Fitting a nanobody to a mixed hydrophobic and charged site on a DUF4258 protein

This site puts aromatic and aliphatic side chains next to loops that carry both acids and bases. A binder has to cover the greasy parts without stripping water from a charge it cannot pair. The target here was a DUF4258 domain-containing protein from Thermodesulfobacteriota, and the binder was a 123-residue nanobody. None of these nanobodies was made or assayed, so all the structures and binding effects are predictions.

Target sequence: MSQLEWIKAIEEGAVEWSAHALKTMFERDISREAVTHVIRTGEVIEEYPEDRPFPSTLILGFWQNKPLHAVTAYDTAGGRLYIITAYAPDERHFQPDWKVRRIK

Starting nanobody: QVQLVESGGGLAKPGGSLRLSCVATGTIDFILTMGWYRQAPGKDRELVAEISSFGITKYADSVKGRFTISRDDAKNAVYLQMSDLKSEDTAVYYCNIREISDPDGEPERYTYWGQGTRVTVSS

Numbering runs sequentially along each chain and follows no antibody scheme. Edits are always in the binder. Each mutant was compared with the baseline, meaning the best design up to that point.

1. F54D, in CDR2, ranked worse than the starting design. The phenylalanine had lain across the target's E16, W17, S18 and Y82, and aspartate reached only Y82. Binder F30 and L32 also came away from target I84, and binder R109 lost its hydrogen bond to target S56. A short, charged side chain was probably a poor substitute for a ring covering this patch.

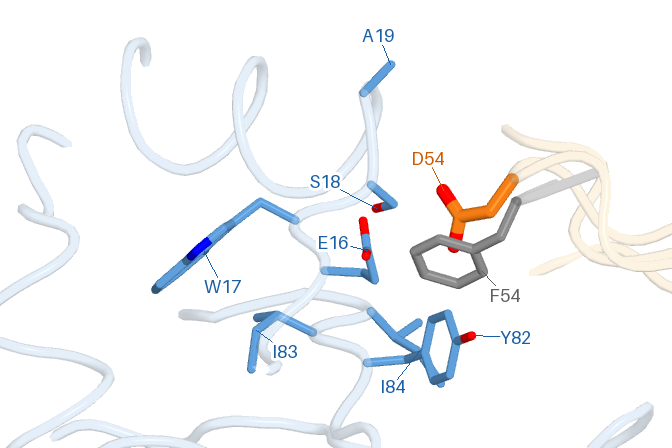
F54D near target E16, W17, S18 and Y82, with the old side chain in gray, the new one in orange and target residues in blue. Each close-up shows one of several predicted models, with close polar atoms joined by dashes; the text goes by what most predictions agree on, which may be fewer bonds.

2. With F54L, predicted binding was far weaker. Leucine touched the target's S18 and Y82 but missed E16 and W17, and the same contacts with target I84 and S56 disappeared. Being hydrophobic was apparently not enough, and both substitutions suggest that the ring's broad, flat shape mattered. The contacts did not explain why leucine fared worse than aspartate.

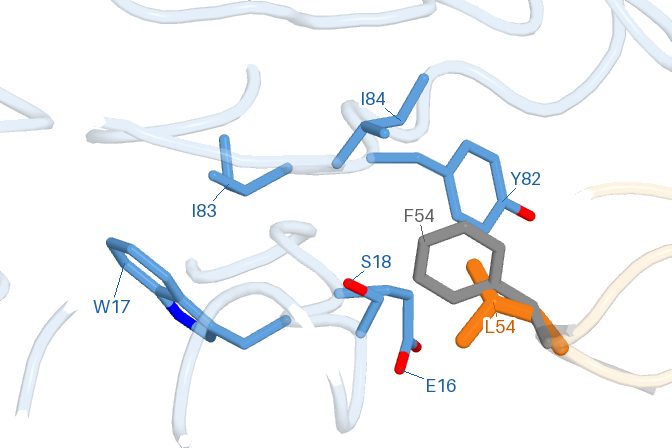
F54L beside target E16, W17, S18 and Y82.

3. P107G, in CDR3, was predicted to be advantageous and became the baseline. Proline had rested against target Y87 and made a backbone hydrogen bond to target R101, whereas glycine only grazed target Y48 and R101. Elsewhere, binder R98 traded an awkward approach to target R52 for a salt bridge with target D51. Binder L32 reached D51 too, and binder F54 reached target I84, although binder E106 lost its salt bridge to R101. A more flexible loop may have let the interface settle.

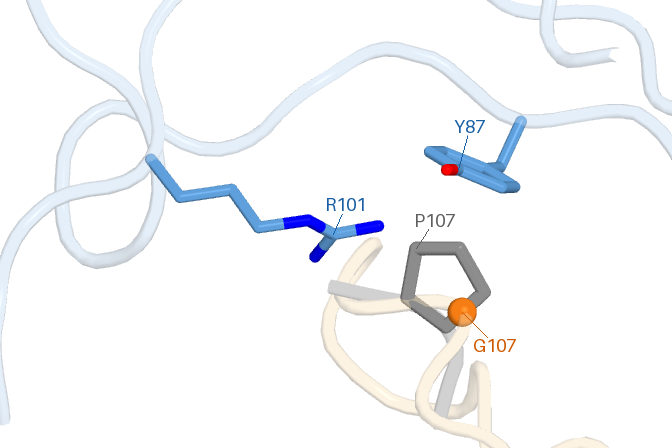
P107G with target Y87 and R101.

4. E106Y, also in CDR3, was predicted to be tolerated, with no gain over the baseline. Glutamate had hydrogen-bonded to target H93 and, through its backbone, to target R101. Tyrosine kept the backbone bond, spread over the target's Y87, P89, D90, H93 and F94, and hydrogen-bonded to Y87 and D90. Binder D104 lost a salt bridge to target R92, which may have offset the larger footprint.

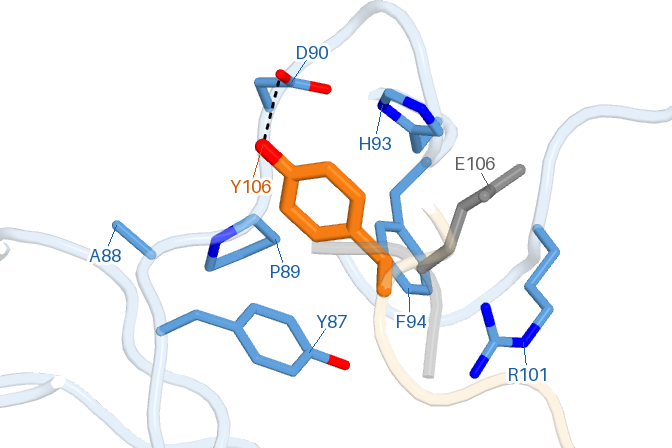
E106Y among target Y87, P89, D90, H93, F94 and R101.

5. For R109L in CDR3, the ranking was essentially unchanged, so the baseline stayed. Arginine had lain against target Y48, formed a salt bridge with target D51 and hydrogen-bonded to target S56. Leucine kept only the Y48 contact. Binder I100 now touched target V71 and CDR3 gained backbone hydrogen bonds, while binder F30, L32 and F54 each gave up a contact. The charge seemed dispensable in this setting.

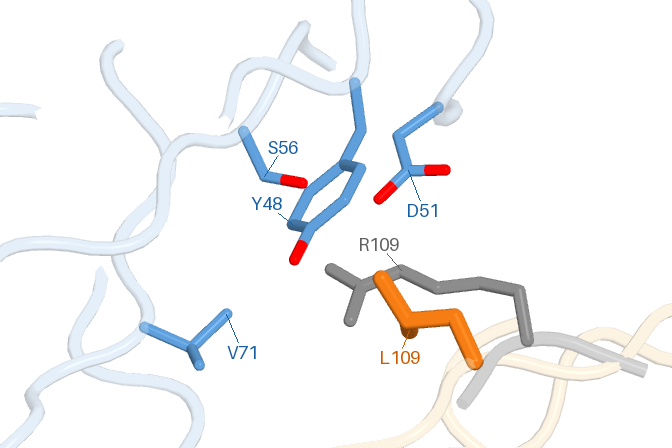
R109L near target Y48, D51, S56 and V71.

6. The CDR3 double mutant R98S and D102S ranked worse. Serine at 98 lost the arginine's contact with target E50 and its salt bridge to target D51, and merely brushed target R52. Serine at 102 kept the aspartate's hydrogen bond to target T85 but lost the one to target H20. Either loss could have been responsible, and this mutant could not separate them.

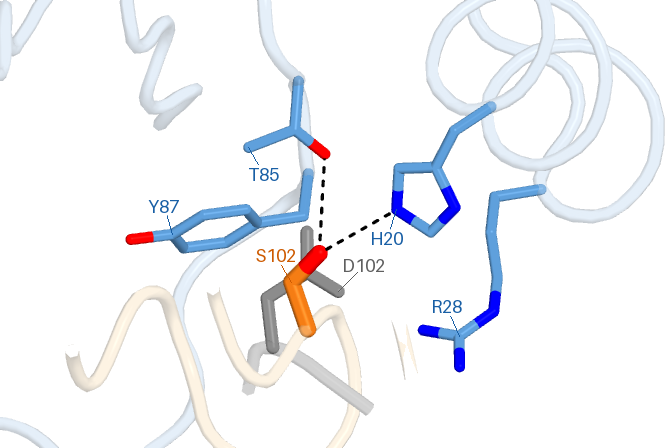
D102S with target H20, R28, T85 and Y87.

7. E106W left predicted binding about level with the baseline and was not kept. Tryptophan leaned on the target's H93 and R102 and retained the backbone bond to target R101, but gave up glutamate's hydrogen bond to H93. As with tyrosine, the position accepted a large ring without rewarding it. The backbone bond, which does not need a particular side chain, may have been the important part.

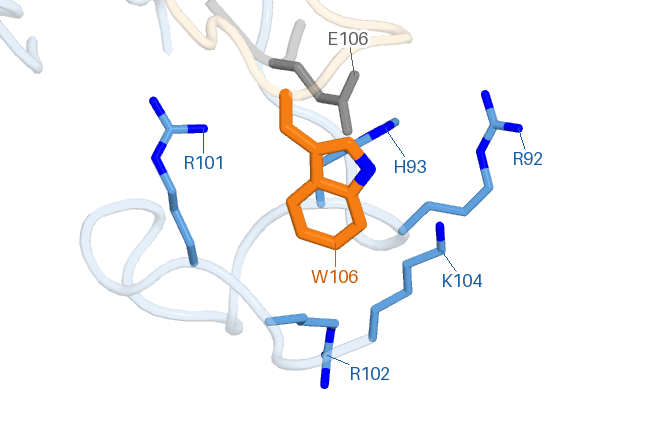
E106W beside target H93, R101 and R102.

8. I56W, in CDR2, was predicted to be damaging. Tryptophan met the same target residues as isoleucine had, namely P53, F54 and Y82, so the extra bulk found no new partner. Meanwhile the binder's own F54 lost touch with target W17. The larger ring plausibly disturbed its neighbor in a spot that isoleucine already filled well.

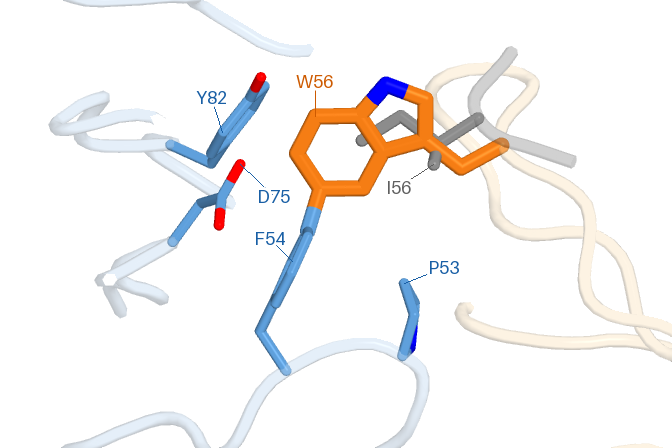
I56W against target P53, F54 and Y82.

9. R109T ranked far worse. Threonine made no lasting contact with the target, giving up Y48 as well as the polar bonds to D51 and S56. Binder F30, L32 and F54 lost the same contacts as in R109L, but this time nothing was gained in return. Since leucine had been tolerated, the likely requirement was a side chain long enough to reach target Y48.

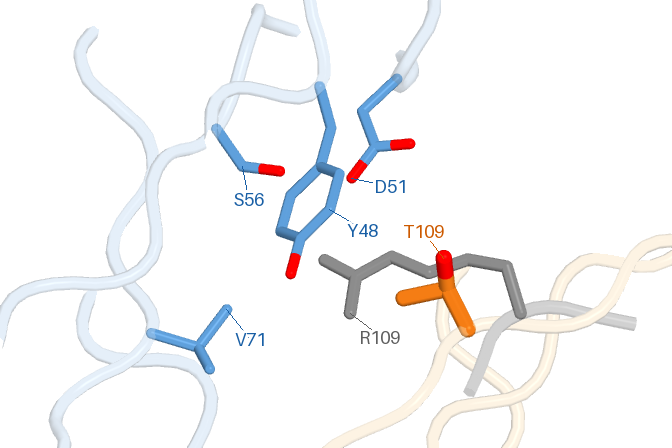
R109T near target Y48, D51, S56 and V71.

10. Predicted binding was weaker with R98K. Lysine kept the positive charge, yet it held neither the arginine's contact with target E50 nor its salt bridge to target D51. The salt bridge between the binder's E50 and target R52 went as well. Arginine's longer reach and flat guanidinium group probably suited this charged loop in a way that an amine could not match.

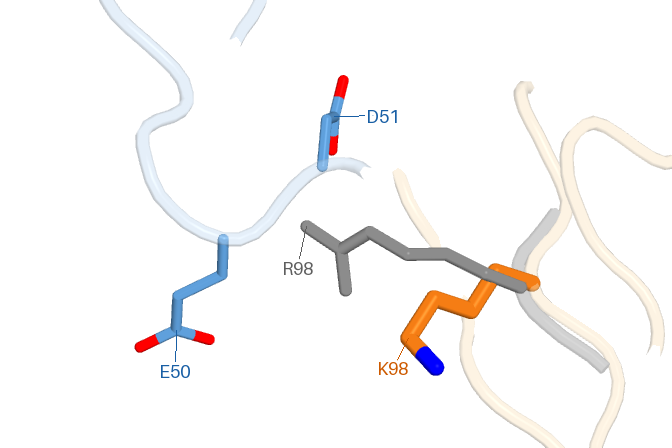
R98K beside target E50 and D51.

11. S52D, in CDR2, was predicted to be damaging. Serine and aspartate both sat against target P53, and no other contact changed, so the contacts alone did not explain the result. One possibility is that the carboxylate lost water next to the proline ring without gaining a charged partner.

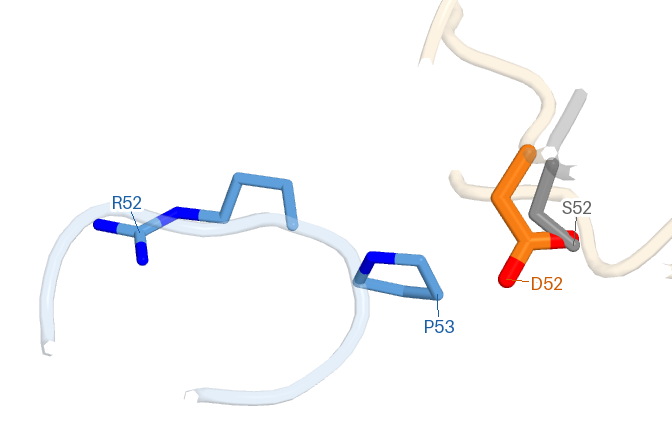
S52D with target R52 and P53.

12. D102I ranked below the baseline. Isoleucine touched the target's H20 and T85 but could not reproduce aspartate's hydrogen bonds to them. A new backbone bond from binder G105 to target R101 evidently did not make up for that. In this baseline the position seemed to favor hydrogen bonding, which would also fit the earlier mutant containing D102S.

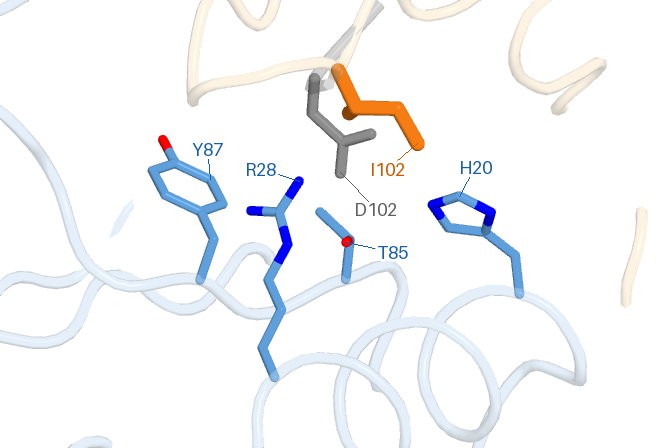
D102I among target H20, R28, T85 and Y87.

13. E50V in CDR2 and E106Q in CDR3 were together predicted to be tolerated, and the baseline did not change. Valine still touched target R52 but lost the salt bridge, and binder T33 also came up against R52. Glutamine behaved much as tyrosine had, spreading from target Y87 to F94 and hydrogen-bonding to the backbone of target A88 and D90, while binder D104 again lost target R92. Both edits may have been neutral, or they may have cancelled out.

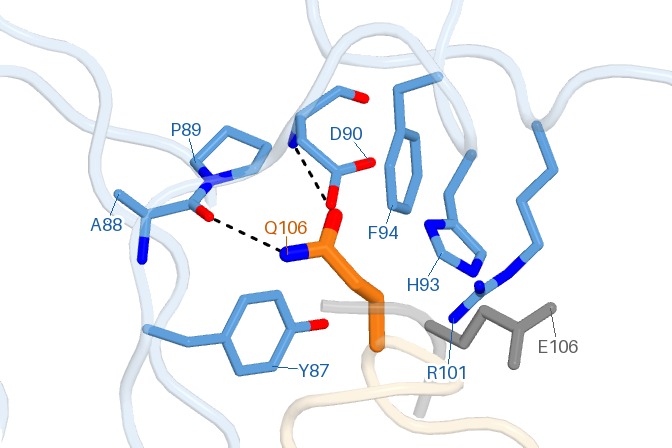
E106Q with target Y87, A88, P89, D90, H93, F94 and R101.

14. With F30I in CDR1 and E108P in CDR3, predicted binding was stronger, and both edits entered the baseline. Isoleucine kept phenylalanine's contact with target H20 and swapped target I84 for T85. Position 108 had no stable target contact before or after. Within CDR3, binder D102 gave up its hydrogen bonds to H20 and T85, and the backbones of binder P103 and D104 took them over. D104 also formed a salt bridge with target R28. The smaller side chain may have made room, or the proline may have shaped the loop, but neither was tried alone.

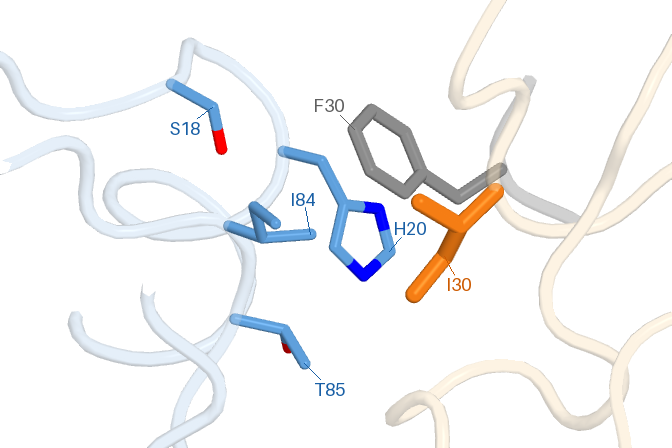
F30I beside target S18, H20, I84 and T85.

15. The pair I56R and E106G ranked worse. Arginine gained a salt bridge to target D75 and a hydrogen bond to target Y82, but lost isoleucine's contact with target P53. Glycine kept the backbone bond to target R101 while giving up glutamate's contacts with the target's Y87, P89, D90 and H93. The lost nonpolar contact may have outweighed the new polar bonds, though the cost could not be assigned to one edit.

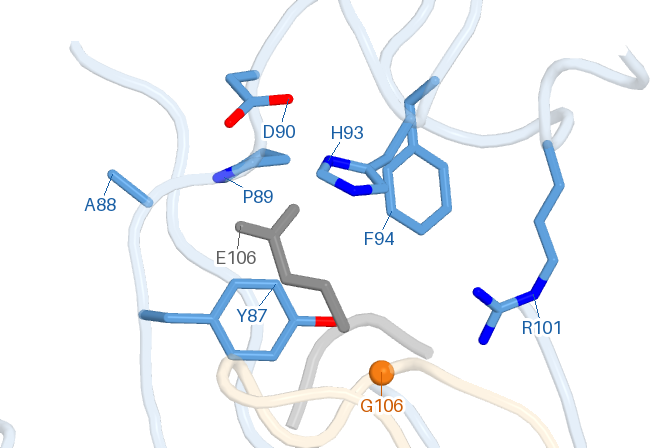
E106G near target Y87, P89, D90, H93 and R101.

16. S53I, in CDR2, was predicted to be advantageous and was carried forward. Serine had made no consistent contact, whereas isoleucine settled against target S18. Next door, binder F54 extended its reach to target I83. The branched side chain probably filled unused space at the edge of the patch and helped seat the ring.

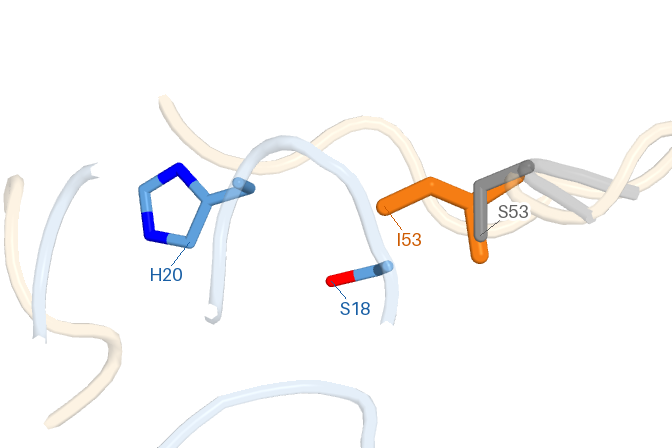
S53I with target S18 and H20.

17. Predicted binding was far weaker for I30N combined with D104Q. Asparagine stayed on target H20 and hydrogen-bonded to the backbone of target I84, but left T85. Glutamine only skimmed target R28 and H93, losing aspartate's salt bridge to R28, its backbone bond to T85 and its contacts with target T24 and Y87. The whole binder shifted, and although binder D102 picked up R28, binder T33 and P103 lost their hydrogen bonds. The acid at 104 may have been an anchor, but I30N could also have contributed.

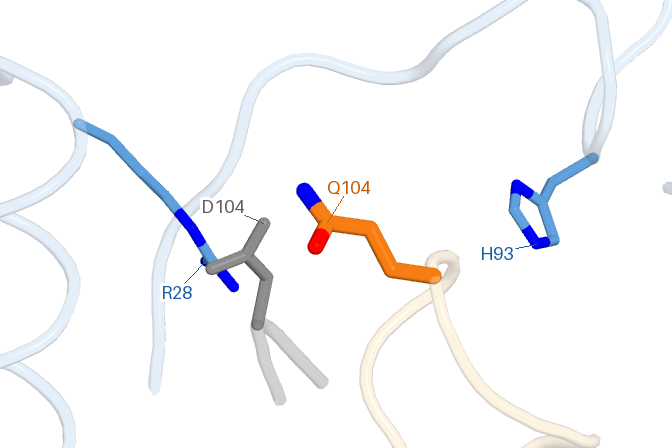
D104Q near target R28 and H93, with the old binder laid onto the new pose.

18. I53M together with G107Y ranked far worse. Methionine touched target I84 in place of S18, and tyrosine found no stable partner where glycine had lightly touched target R101. Binder F54 lost target W17, and the hydrogen bonds from binder T33 to target R52 and from binder P103 to target H20 broke. Each edit replaced a residue that had helped earlier, so either could have unsettled its loop.

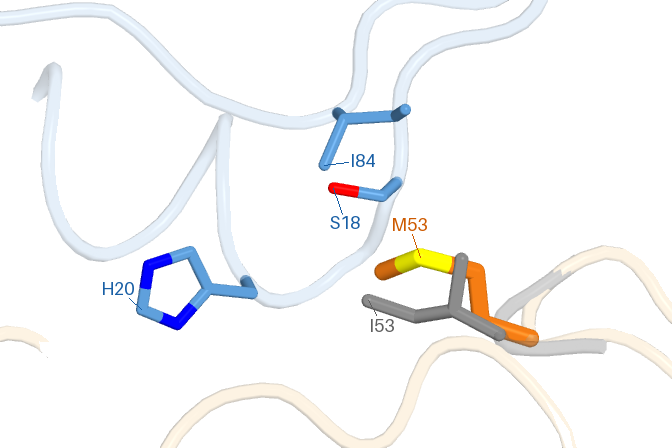
I53M beside target S18, H20 and I84.

19. S52A with R98F was predicted to be severely damaging. Alanine kept serine's contact with target P53. Phenylalanine lay against target D51 and R52 but could not replace arginine's salt bridge to D51. Binder I56 also lost P53, and binder D104 lost its backbone bond to target T85. The missing arginine is a reasonable suspect given R98K, although S52A was never tried alone.

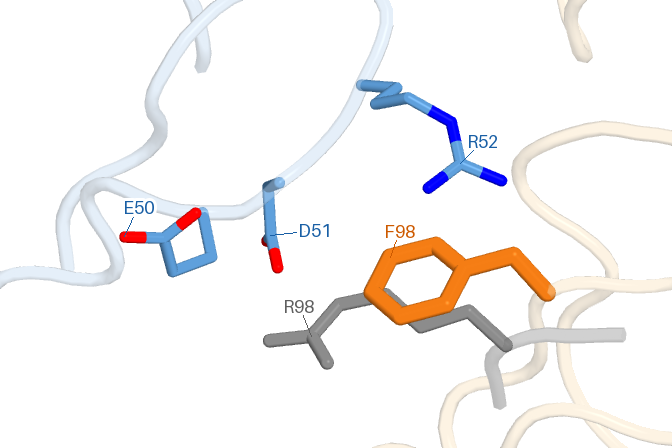
R98F with target E50, D51 and R52.

The best design overall was mutant 16, which carried F30I, S53I, P107G and E108P. It ranked far better than the starting nanobody, and its interface was modelled with confidence.

Final nanobody: QVQLVESGGGLAKPGGSLRLSCVATGTIDIILTMGWYRQAPGKDRELVAEISIFGITKYADSVKGRFTISRDDAKNAVYLQMSDLKSEDTAVYYCNIREISDPDGEGPRYTYWGQGTRVTVSS

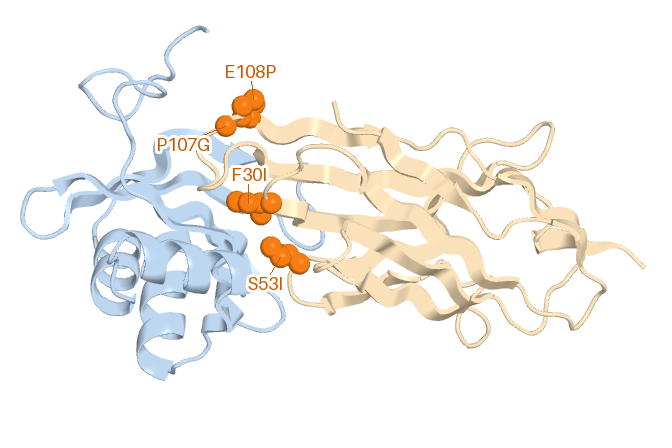
The whole final complex, with the target in pale blue, the binder in pale orange and the side chains that differ from the start as orange spheres.

For this target, the predictions favor a closely fitted hydrophobic CDR2. That means phenylalanine at binder position 54 over the target's E16 to S18 and Y82 to I84, isoleucine at 53 against target S18, and isoleucine at 56 against target P53, F54 and Y82. A small, neutral residue suits binder position 52.

On the charged side, they favor arginine at binder position 98 to pair with target D51, and a side chain at 109 that reaches target Y48, where arginine and leucine both served. Glycine was preferred at 107. Aspartate at 104 facing target R28, isoleucine at 30 and proline at 108 also belong to the favored arrangement, though the evidence for them came only from double mutants. Position 106 accepted varied side chains while keeping its backbone bond to target R101.

The predictions argue against losing the ring at binder position 54, adding bulk at 56, putting an acid at 52, shortening 109 to threonine, or treating lysine as equivalent to arginine at 98. A hydrophobic residue at 102 was also disfavored while the aspartate there was hydrogen-bonding to target H20 and T85.